Design review of a minibinder against a bacterial PTS EIIB domain

The binder covers two neighbouring patches on a bacterial PTS EIIB type-2 domain-containing protein. One is a loop rich in glycine and serine, together with the start of the helix it leads into. The other is a short, largely hydrophobic helix and the loop that follows it, with glutamates close by.

Target sequence: MKKLSIISVCGSGTVTSSMIANKVKDLLEDNGYSASTVEVNPAGVDALLSSGTYDIIVHTSPLLADYDLPTINSVGFLTGMGEEEFIEKLLSTAKEIAGE

The starting design, a helical minibinder of 68 residues: SGEEEAALRRFRARLETVISSLAEDARQGHVEGSIDLARLMLDNVREEGSPKHIAIAEELFNAFFAAQ

Folding the sequences together gives this model.
Amino acid sequence: MKKLSIISVCGSGTVTSSMIANKVKDLLEDNGYSASTVEVNPAGVDALLSSGTYDIIVHTSPLLADYDLPTINSVGFLTGMGEEEFIEKLLSTAKEIAGE
Amino acid sequence: SGEEEAALRRFRARLETVISSLAEDARQGHVEGSIDLARLMLDNVREEGSPKHIAIAEELFNAFFAAQ
């Protein structure tokens, strides 16, 4: 089982942040990946990247920098608009990272 | 007006649920972050939604912005 480490970036608070992190984890696990998620606000991203290795950033807030790993706007999970496109992008990104 | 009206009512209810969470987060001190997310959600609906979805989102999010 391929493992993926996800940073979920949200600035609004805990309810929406955990909902996105859980949906991303469930989606990836339903597609054969083992996924871990960590939730941070935008200011916390640099510290995570300097202290660990991560594969994907999903976000529902503006990002403070241009990071070297894939970043995916996940707002469509909240509105239901463009949700299929988000799912396709997430899974194609996961496949690319896994070398498939 | 059957299935289309039902789908629009479900869309409205979905936004109202998320806006209620944003309002609670703002009351707990996450005002800037909640406003930022509300703007991103409205932008997403403007980009992806039909005119009727956009009208609903503008009504709900503008009321949220005014309350902050």
């Amino acid at each position: 089982m391929k493992k993926l480490s996800i940073i979920s970036v949200c600035g609004s608070g805990t309810v929406t942040s955990s909902m996105i992190a859980n949906k991303v984890k469930d989606l990836l696990e339903d597609n054969g990946y083992s996924a871990s998620t960590v939730e941070v606000n935008p200011a916390g991203v640099d510290a995570l990247l300097s202290s660990g290795t991560y594969d994907i950033i999903v976000h529902t807030s503006p990002l403070l920098a241009d990071y070297d790993l894939p970043t995916i706007n996940s707002v469509g999970f909240l509105t239901g608009m463009g949700e299929e496109e988000f799912i396709e992008k997430l899974l194609s990104t996961a496949k690319e990272i896994a070398g498939e | 007006s059957g299935e289309e009206e039902a789908a629009l009512r479900r869309f409205r209810a979905r936004l109202e649920t998320v806006i209620s969470s944003l309002a609670e987060d703002a009351r707990q001190g996450h005002v800037e972050g909640s406003i930022d997310l509300a703007r991103l959600m409205l932008d997403n609906v403007r980009e992806e939604g039909s005119p009727k979805h956009i009208a609903i989102a503008e009504e709900l999010f503008n009321a949220f912005f005014a309350a902050q």

Every structure and binding outcome here comes from computation, not measurement.

At the start, binder residues S21, L22, D25 and H30 lie against the first patch, target S12 to T16. Binder R14 and L15 on helix 1, with M41, N44 and E48 on helix 2, face the second, around target L78 to M81.

The first variant, R14->K, is predicted to be tolerated, and the starting design stays in place. Arginine hydrogen bonds to the target backbone at F77 and L78 and forms a salt bridge with target E83. Lysine keeps only the packing against target T79 and G80, which suggests that those polar contacts can be spared while a long, positive side chain remains.

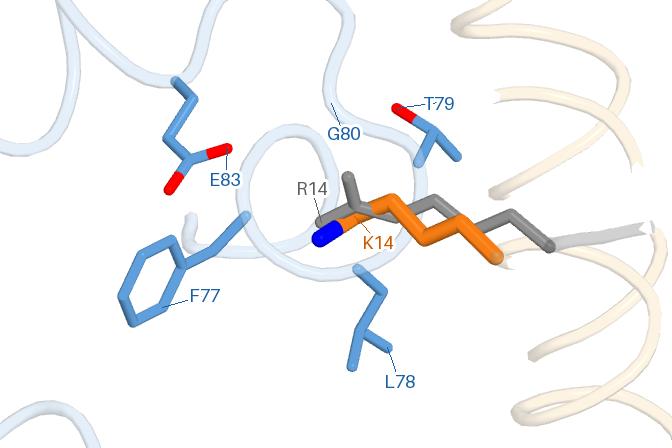
R14->K beside target F77 to G80 and E83, with the old side chain gray, the new one orange and target residues blue. These views use one predicted model apiece and draw its polar contacts as dashes; the text goes by what most predictions agree on, which may be fewer bonds.

F11->K, D36->R and M41->I together come out about level in the prediction and are not kept. Isoleucine rests on target L78 and T79 as methionine does, and position 36 has no stable contact either way. Binder K11 gives up the phenylalanine's contact with target M81 and only grazes target G80, at no evident net cost.

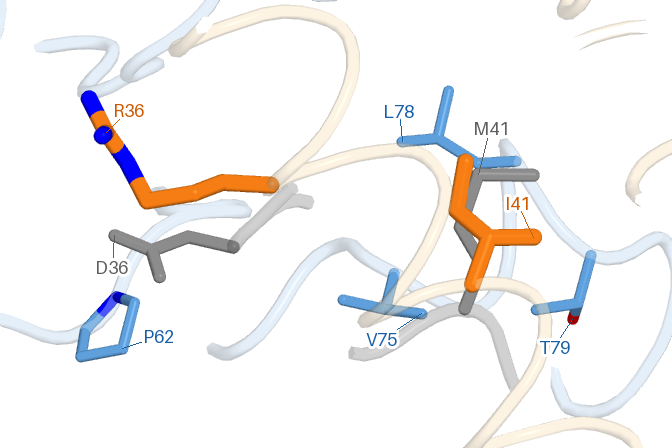
M41->I and D36->R, with target P62, V75, L78 and T79.

Placing histidines along helix 2, with S34->H, L37->H and N44->H, is predicted to be very damaging. In the starting design, L37 sits against target S12, T60 and L78, N44 hydrogen bonds to target T79 and the M81 backbone, and S34 hardly reaches the target. The variant cannot be placed reliably, so there are no new contacts to compare. The rings may fit poorly at 37 or 44, but no single mutation can be blamed.

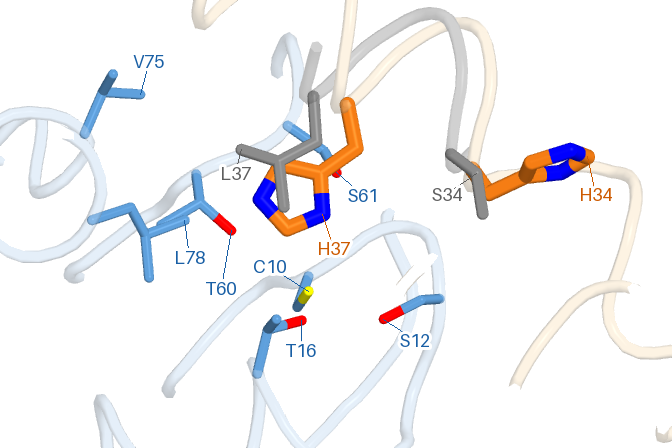
L37->H and S34->H, with target residues including S12, T60 and L78.

With F11->H, A23->R and E48->F, the binder is predicted to bind far better, and this becomes the best design so far. Binder E48 touches only target M81, whereas F48 extends across target M81, G82 and E85. In the binder's first helix, H11 makes only glancing contact and R23 has no steady partner. Wider packing at 48 could help, as could removing a negative charge near target E85, though the mutations are not tested separately.

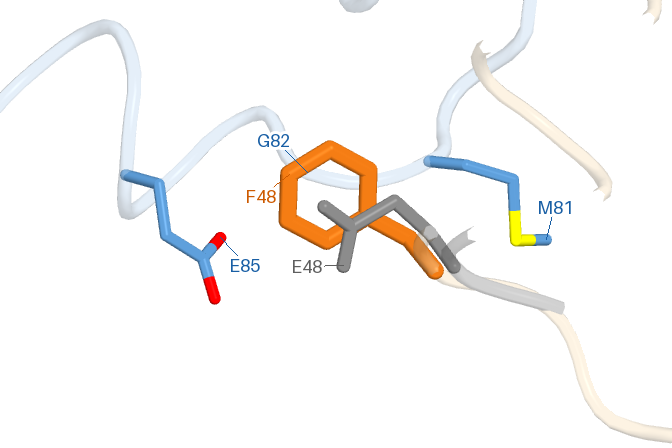
E48->F against target M81, G82 and E85.

On that background, R14->T, D36->T and L40->V come out behind in the prediction. Threonine at 14 loses the hydrogen bonds to the target backbone and, unlike the earlier lysine, most of the packing too. Binder T36 draws back from target P62, while V40 keeps target V75 but loses T60 and S61. All three positions lose contact, and any could contribute.

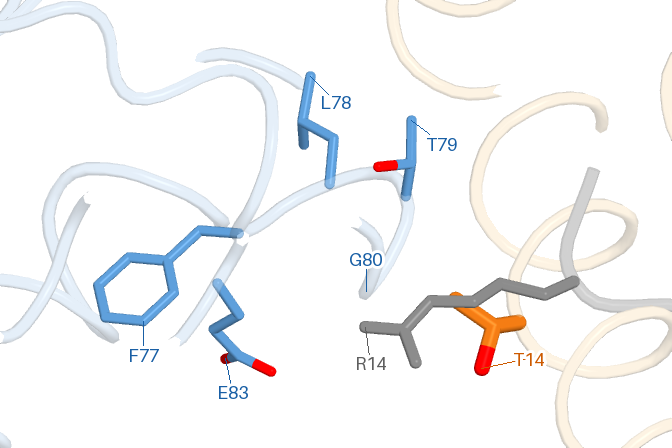
R14->T beside target F77 to G80 and E83.

F48->N alone is predicted to be advantageous and is carried forward. Asparagine retains target M81 but gives up G82 and E85, so the ring's wider packing appears unnecessary. Elsewhere, binder S21 gains hydrogen bonds to target T16, while binder D36 and L40 lose contacts along target T60 to P62. The local contacts do not explain the gain, although a small shift in how the binder sits might.

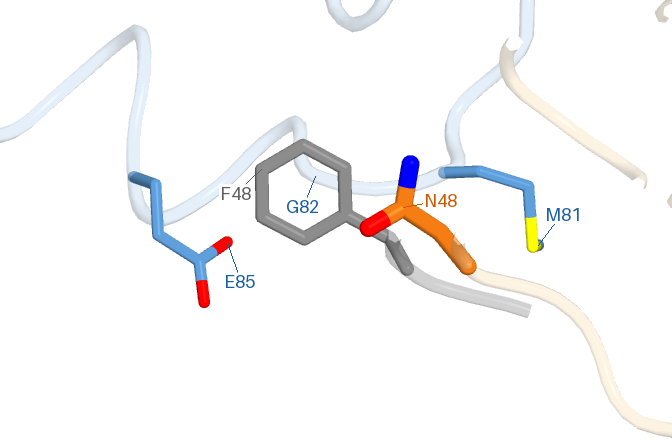
F48->N against target M81, G82 and E85.

A variant with E24->R, D25->E and S34->V is much less likely to bind, by the model. In the best design so far, binder D25 hydrogen bonds to the target backbone from G13 through T16. The first turn of a helix exposes backbone NH groups, a natural site for a carboxylate. The longer glutamate bonds only to target S12 and G13, suggesting that it cannot sit the same way. Binder R24 also loses the contact with target V15, while V34 gains packing on target S12.

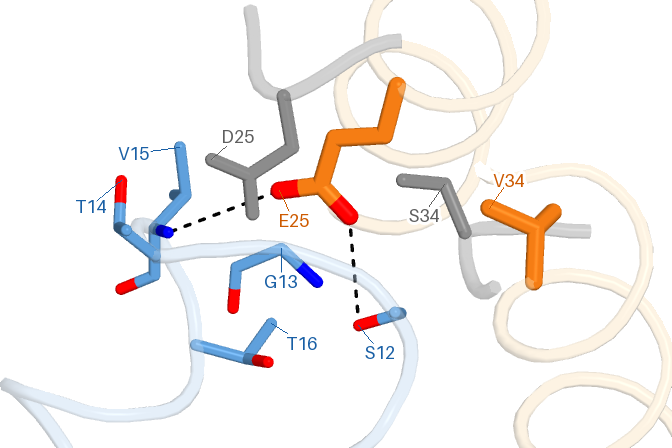
D25->E and S34->V along target S12 to T16.

The combination R14->E, E24->D and H30->D is predicted to be very harmful. Glutamate at 14 loses the bonds to the target backbone and replaces the salt bridge partner of target E83 with a like charge. Binder D24 no longer reaches target V15, and a new hydrogen bond from binder D30 to the target G13 backbone does not make up the difference. The charge reversal is a plausible cause, but it is not isolated.

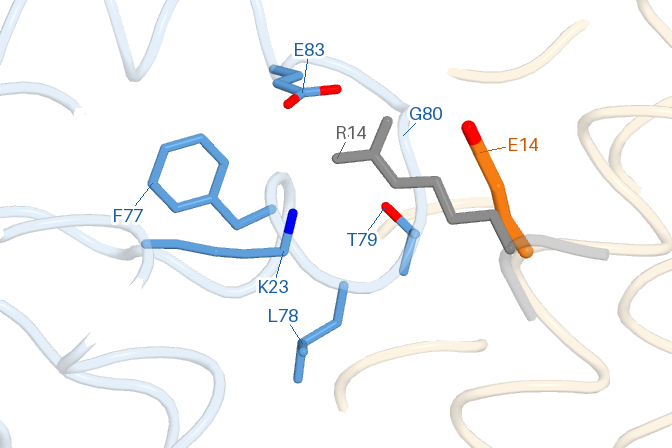
R14->E with target K23, F77 to G80 and E83.

D25->H by itself comes out far behind in the prediction. Histidine leans on target T14 and makes none of the aspartate's hydrogen bonds. Binder L40 picks up packing elsewhere, but binder R14 loses its salt bridge. As a lone mutation, this points directly to position 25, where a bulky, mostly neutral ring seems a poor substitute for a compact carboxylate.

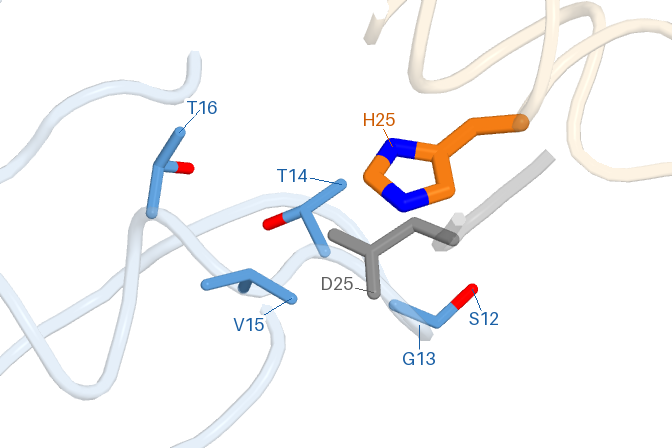
D25->H along target S12 to T16.

Combining S21->W, D25->H and S34->N is also predicted to be very damaging. Tryptophan reaches target M19 but lacks the serine's hydrogen bonds to target T16, and binder N34 has no lasting contact. Binder H25 lies against target G13 and V15, again without hydrogen bonds. Since that mutation is so costly alone, little can be learned about the tryptophan.

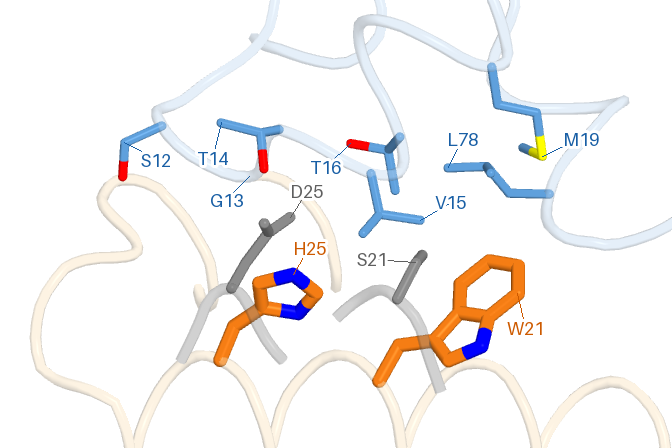
D25->H and S21->W, with target S12 to T16, M19 and L78.

The variant carrying S21->A, N48->K and H53->R is predicted to bind better and becomes the best design so far. Alanine gives up the hydrogen bonds to target T16 but adds M19 to its packing on target V15 and T16, a largely nonpolar spot that suits a methyl group. Lysine lies along target M81 and G82 and forms a salt bridge with E85, while binder R53 keeps the histidine's contact with target M81. Binder D25 also gains a hydrogen bond to target S12. Both packing and charge pairing may contribute, and the credit belongs to the set.

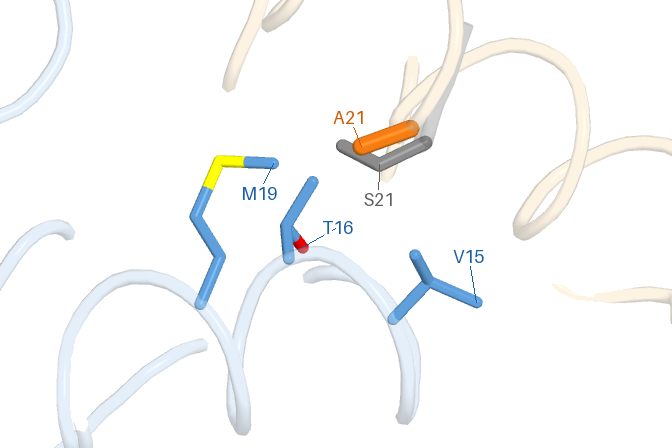
S21->A against target V15, T16 and M19.

From there, N44->V is predicted to be very harmful. Asparagine hydrogen bonds to target T79 and the backbone of target M81. Valine touches target V75 and T79, but its side chain can form neither bond. The likely lesson is that this mostly hydrophobic patch contains polar groups that need a partner.

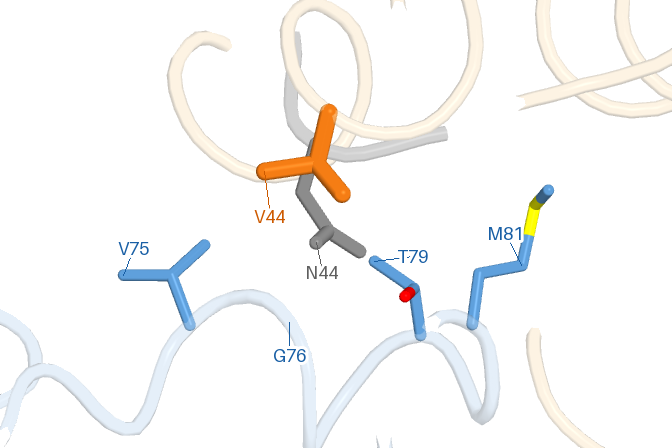
N44->V among target V75, G76, T79 and M81.

D25->A leaves the design much less likely to bind, by the model. The aspartate's whole hydrogen bond network, now spanning target S12 to T16, gives way to a faint contact with S12. Alanine is too small to crowd the site, so the loss of the carboxylate itself appears to be the problem.

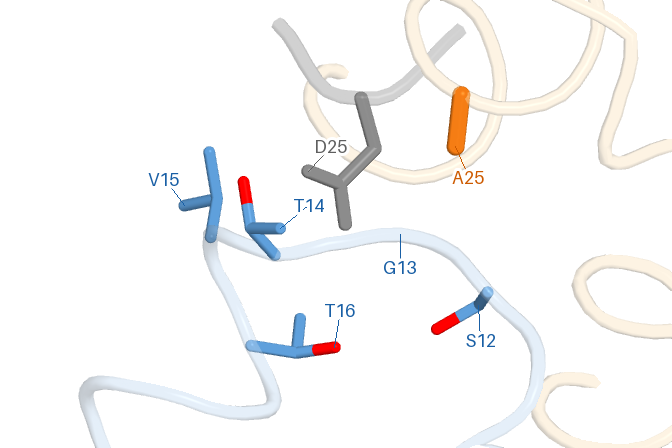
D25->A along target S12 to T16.

A21->I, D25->L and S34->Y together fall far behind in the prediction. Leucine has roughly the shape of aspartate, yet it only rests on target V15, without hydrogen bonds. Binder I21 loses the alanine's contacts despite being larger, and Y34 merely brushes target S12, as the serine does. Hydrophobic bulk does not seem to replace the polar fit here.

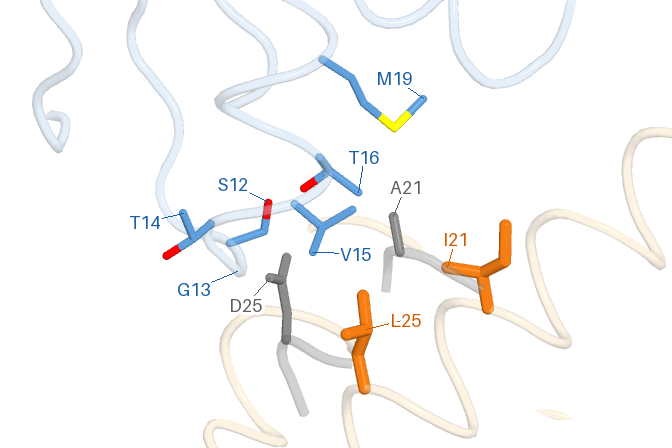
D25->L and A21->I, with target S12 to T16 and M19.

With L15->P, D25->M and Q28->S, the design is predicted to bind far worse. The mutations replace a leucine that sits on target T79, the aspartate at the start of the target helix, and a glutamine that hydrogen bonds to target T14. No dependable bound arrangement emerges. Losing D25 could be enough, and proline may also distort the binder's first helix.

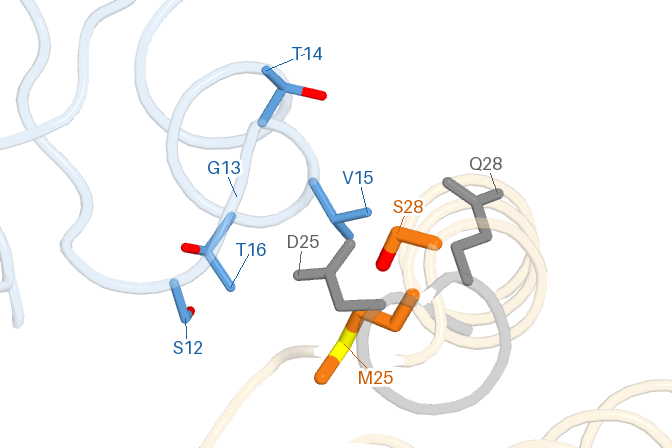
D25->M and Q28->S along target S12 to T16.

The set L15->H, L22->V and V45->F is predicted to be strongly damaging. Binder H15 loses target T79, V22 still meets target T16, and F45 adds target T79 to the valine's contact with M81. Binder A21 also comes away from target T16 and M19. Changing these hydrophobic side chains may alter how the helices pack and sit on the target, though their separate effects are unknown.

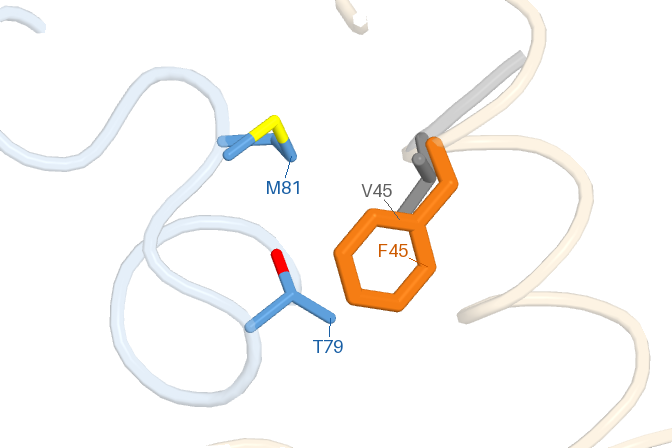
V45->F against target T79 and M81.

R53->Y, on helix 3, is predicted to be harmless but brings no clear gain and is not kept. Tyrosine contacts target M81 just as arginine and the original histidine do. This position appears permissive, with no particular need for a positive charge.

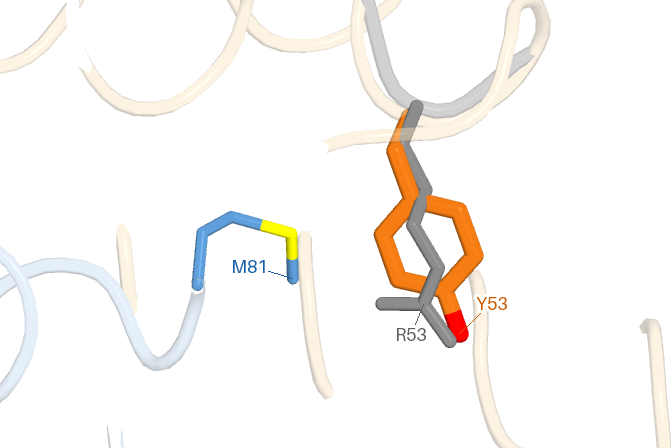
R53->Y beside target M81.

M41->I, this time alone, is predicted to bind worse. Methionine spans target V75, L78 and T79, whereas the shorter, branched isoleucine reaches only T79. In the earlier, tolerated combination, isoleucine also holds target L78, so its cost seems to depend on the surrounding sequence and on how much of this patch it can still cover.

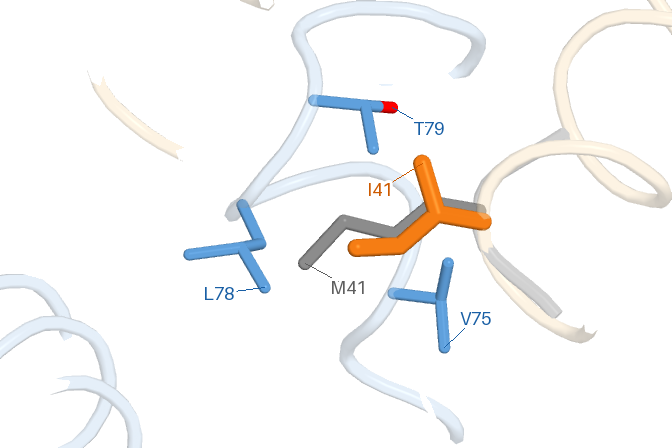
M41->I against target V75, L78 and T79.

A variant with V18->W, L22->N and D25->Q comes out far behind in the prediction. Tryptophan keeps the valine's contact with target L78, adds a hydrogen bond to its backbone and reaches target M19. However, binder N22 loses target T16, and Q25 only skims target S12 and G13. In keeping with the other replacements of D25, the lost network probably outweighs anything the tryptophan adds.

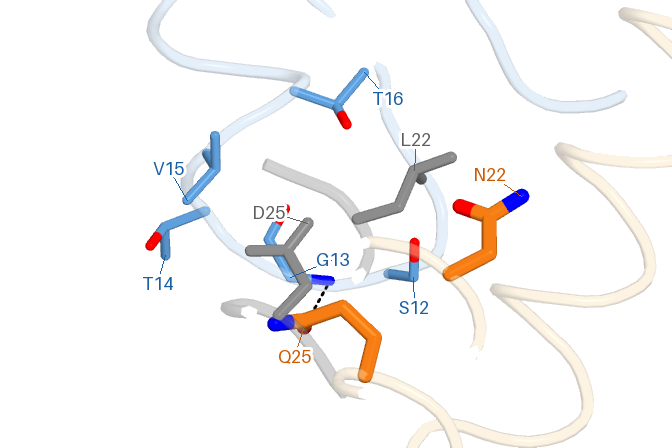
D25->Q and L22->N along target S12 to T16.

The best design overall is the one reached with S21->A, N48->K and H53->R: SGEEEAALRRHRARLETVISALREDARQGHVEGSIDLARLMLDNVREKGSPKRIAIAEELFNAFFAAQ

It differs from the start by F11->H, S21->A, A23->R, E48->K and H53->R. It is predicted to bind far better than the starting design, and its interface is modelled with confidence.

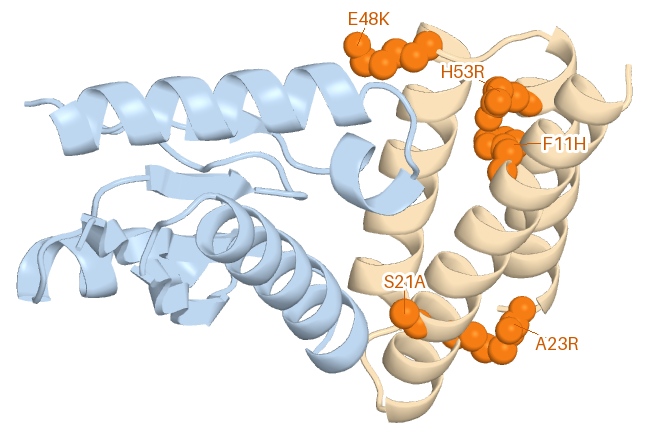
The whole final complex, with the target pale blue, the binder pale orange and side chains that differ from the start as orange spheres.

The predictions favor a binder with a polar anchor on each patch. One is aspartate at 25, facing the backbone at the start of the target helix, G13 to T16. The other is asparagine at 44, bonding to target T79 and the M81 backbone. Between them, methionine at 41 is favored over isoleucine for covering target V75, L78 and T79. Binder L15, V18, L22, L37 and V45 supply the surrounding hydrophobic contacts, though they are changed only in combinations.

At the edges, the predictions favor a long, positive side chain at binder position 14, near target T79, G80 and E83. With less certainty, they favor a small residue at 21 against target V15 and M19, and lysine at 48 near target E85. Binder positions 11 and 53 appear to allow variety. The changes to avoid are replacing D25, even with glutamate or glutamine, and trading the hydrogen bonds of N44 for hydrophobic contact. Short or acidic residues at 14, and proline or polar residues among the interface leucines, appear only in variants predicted to bind worse.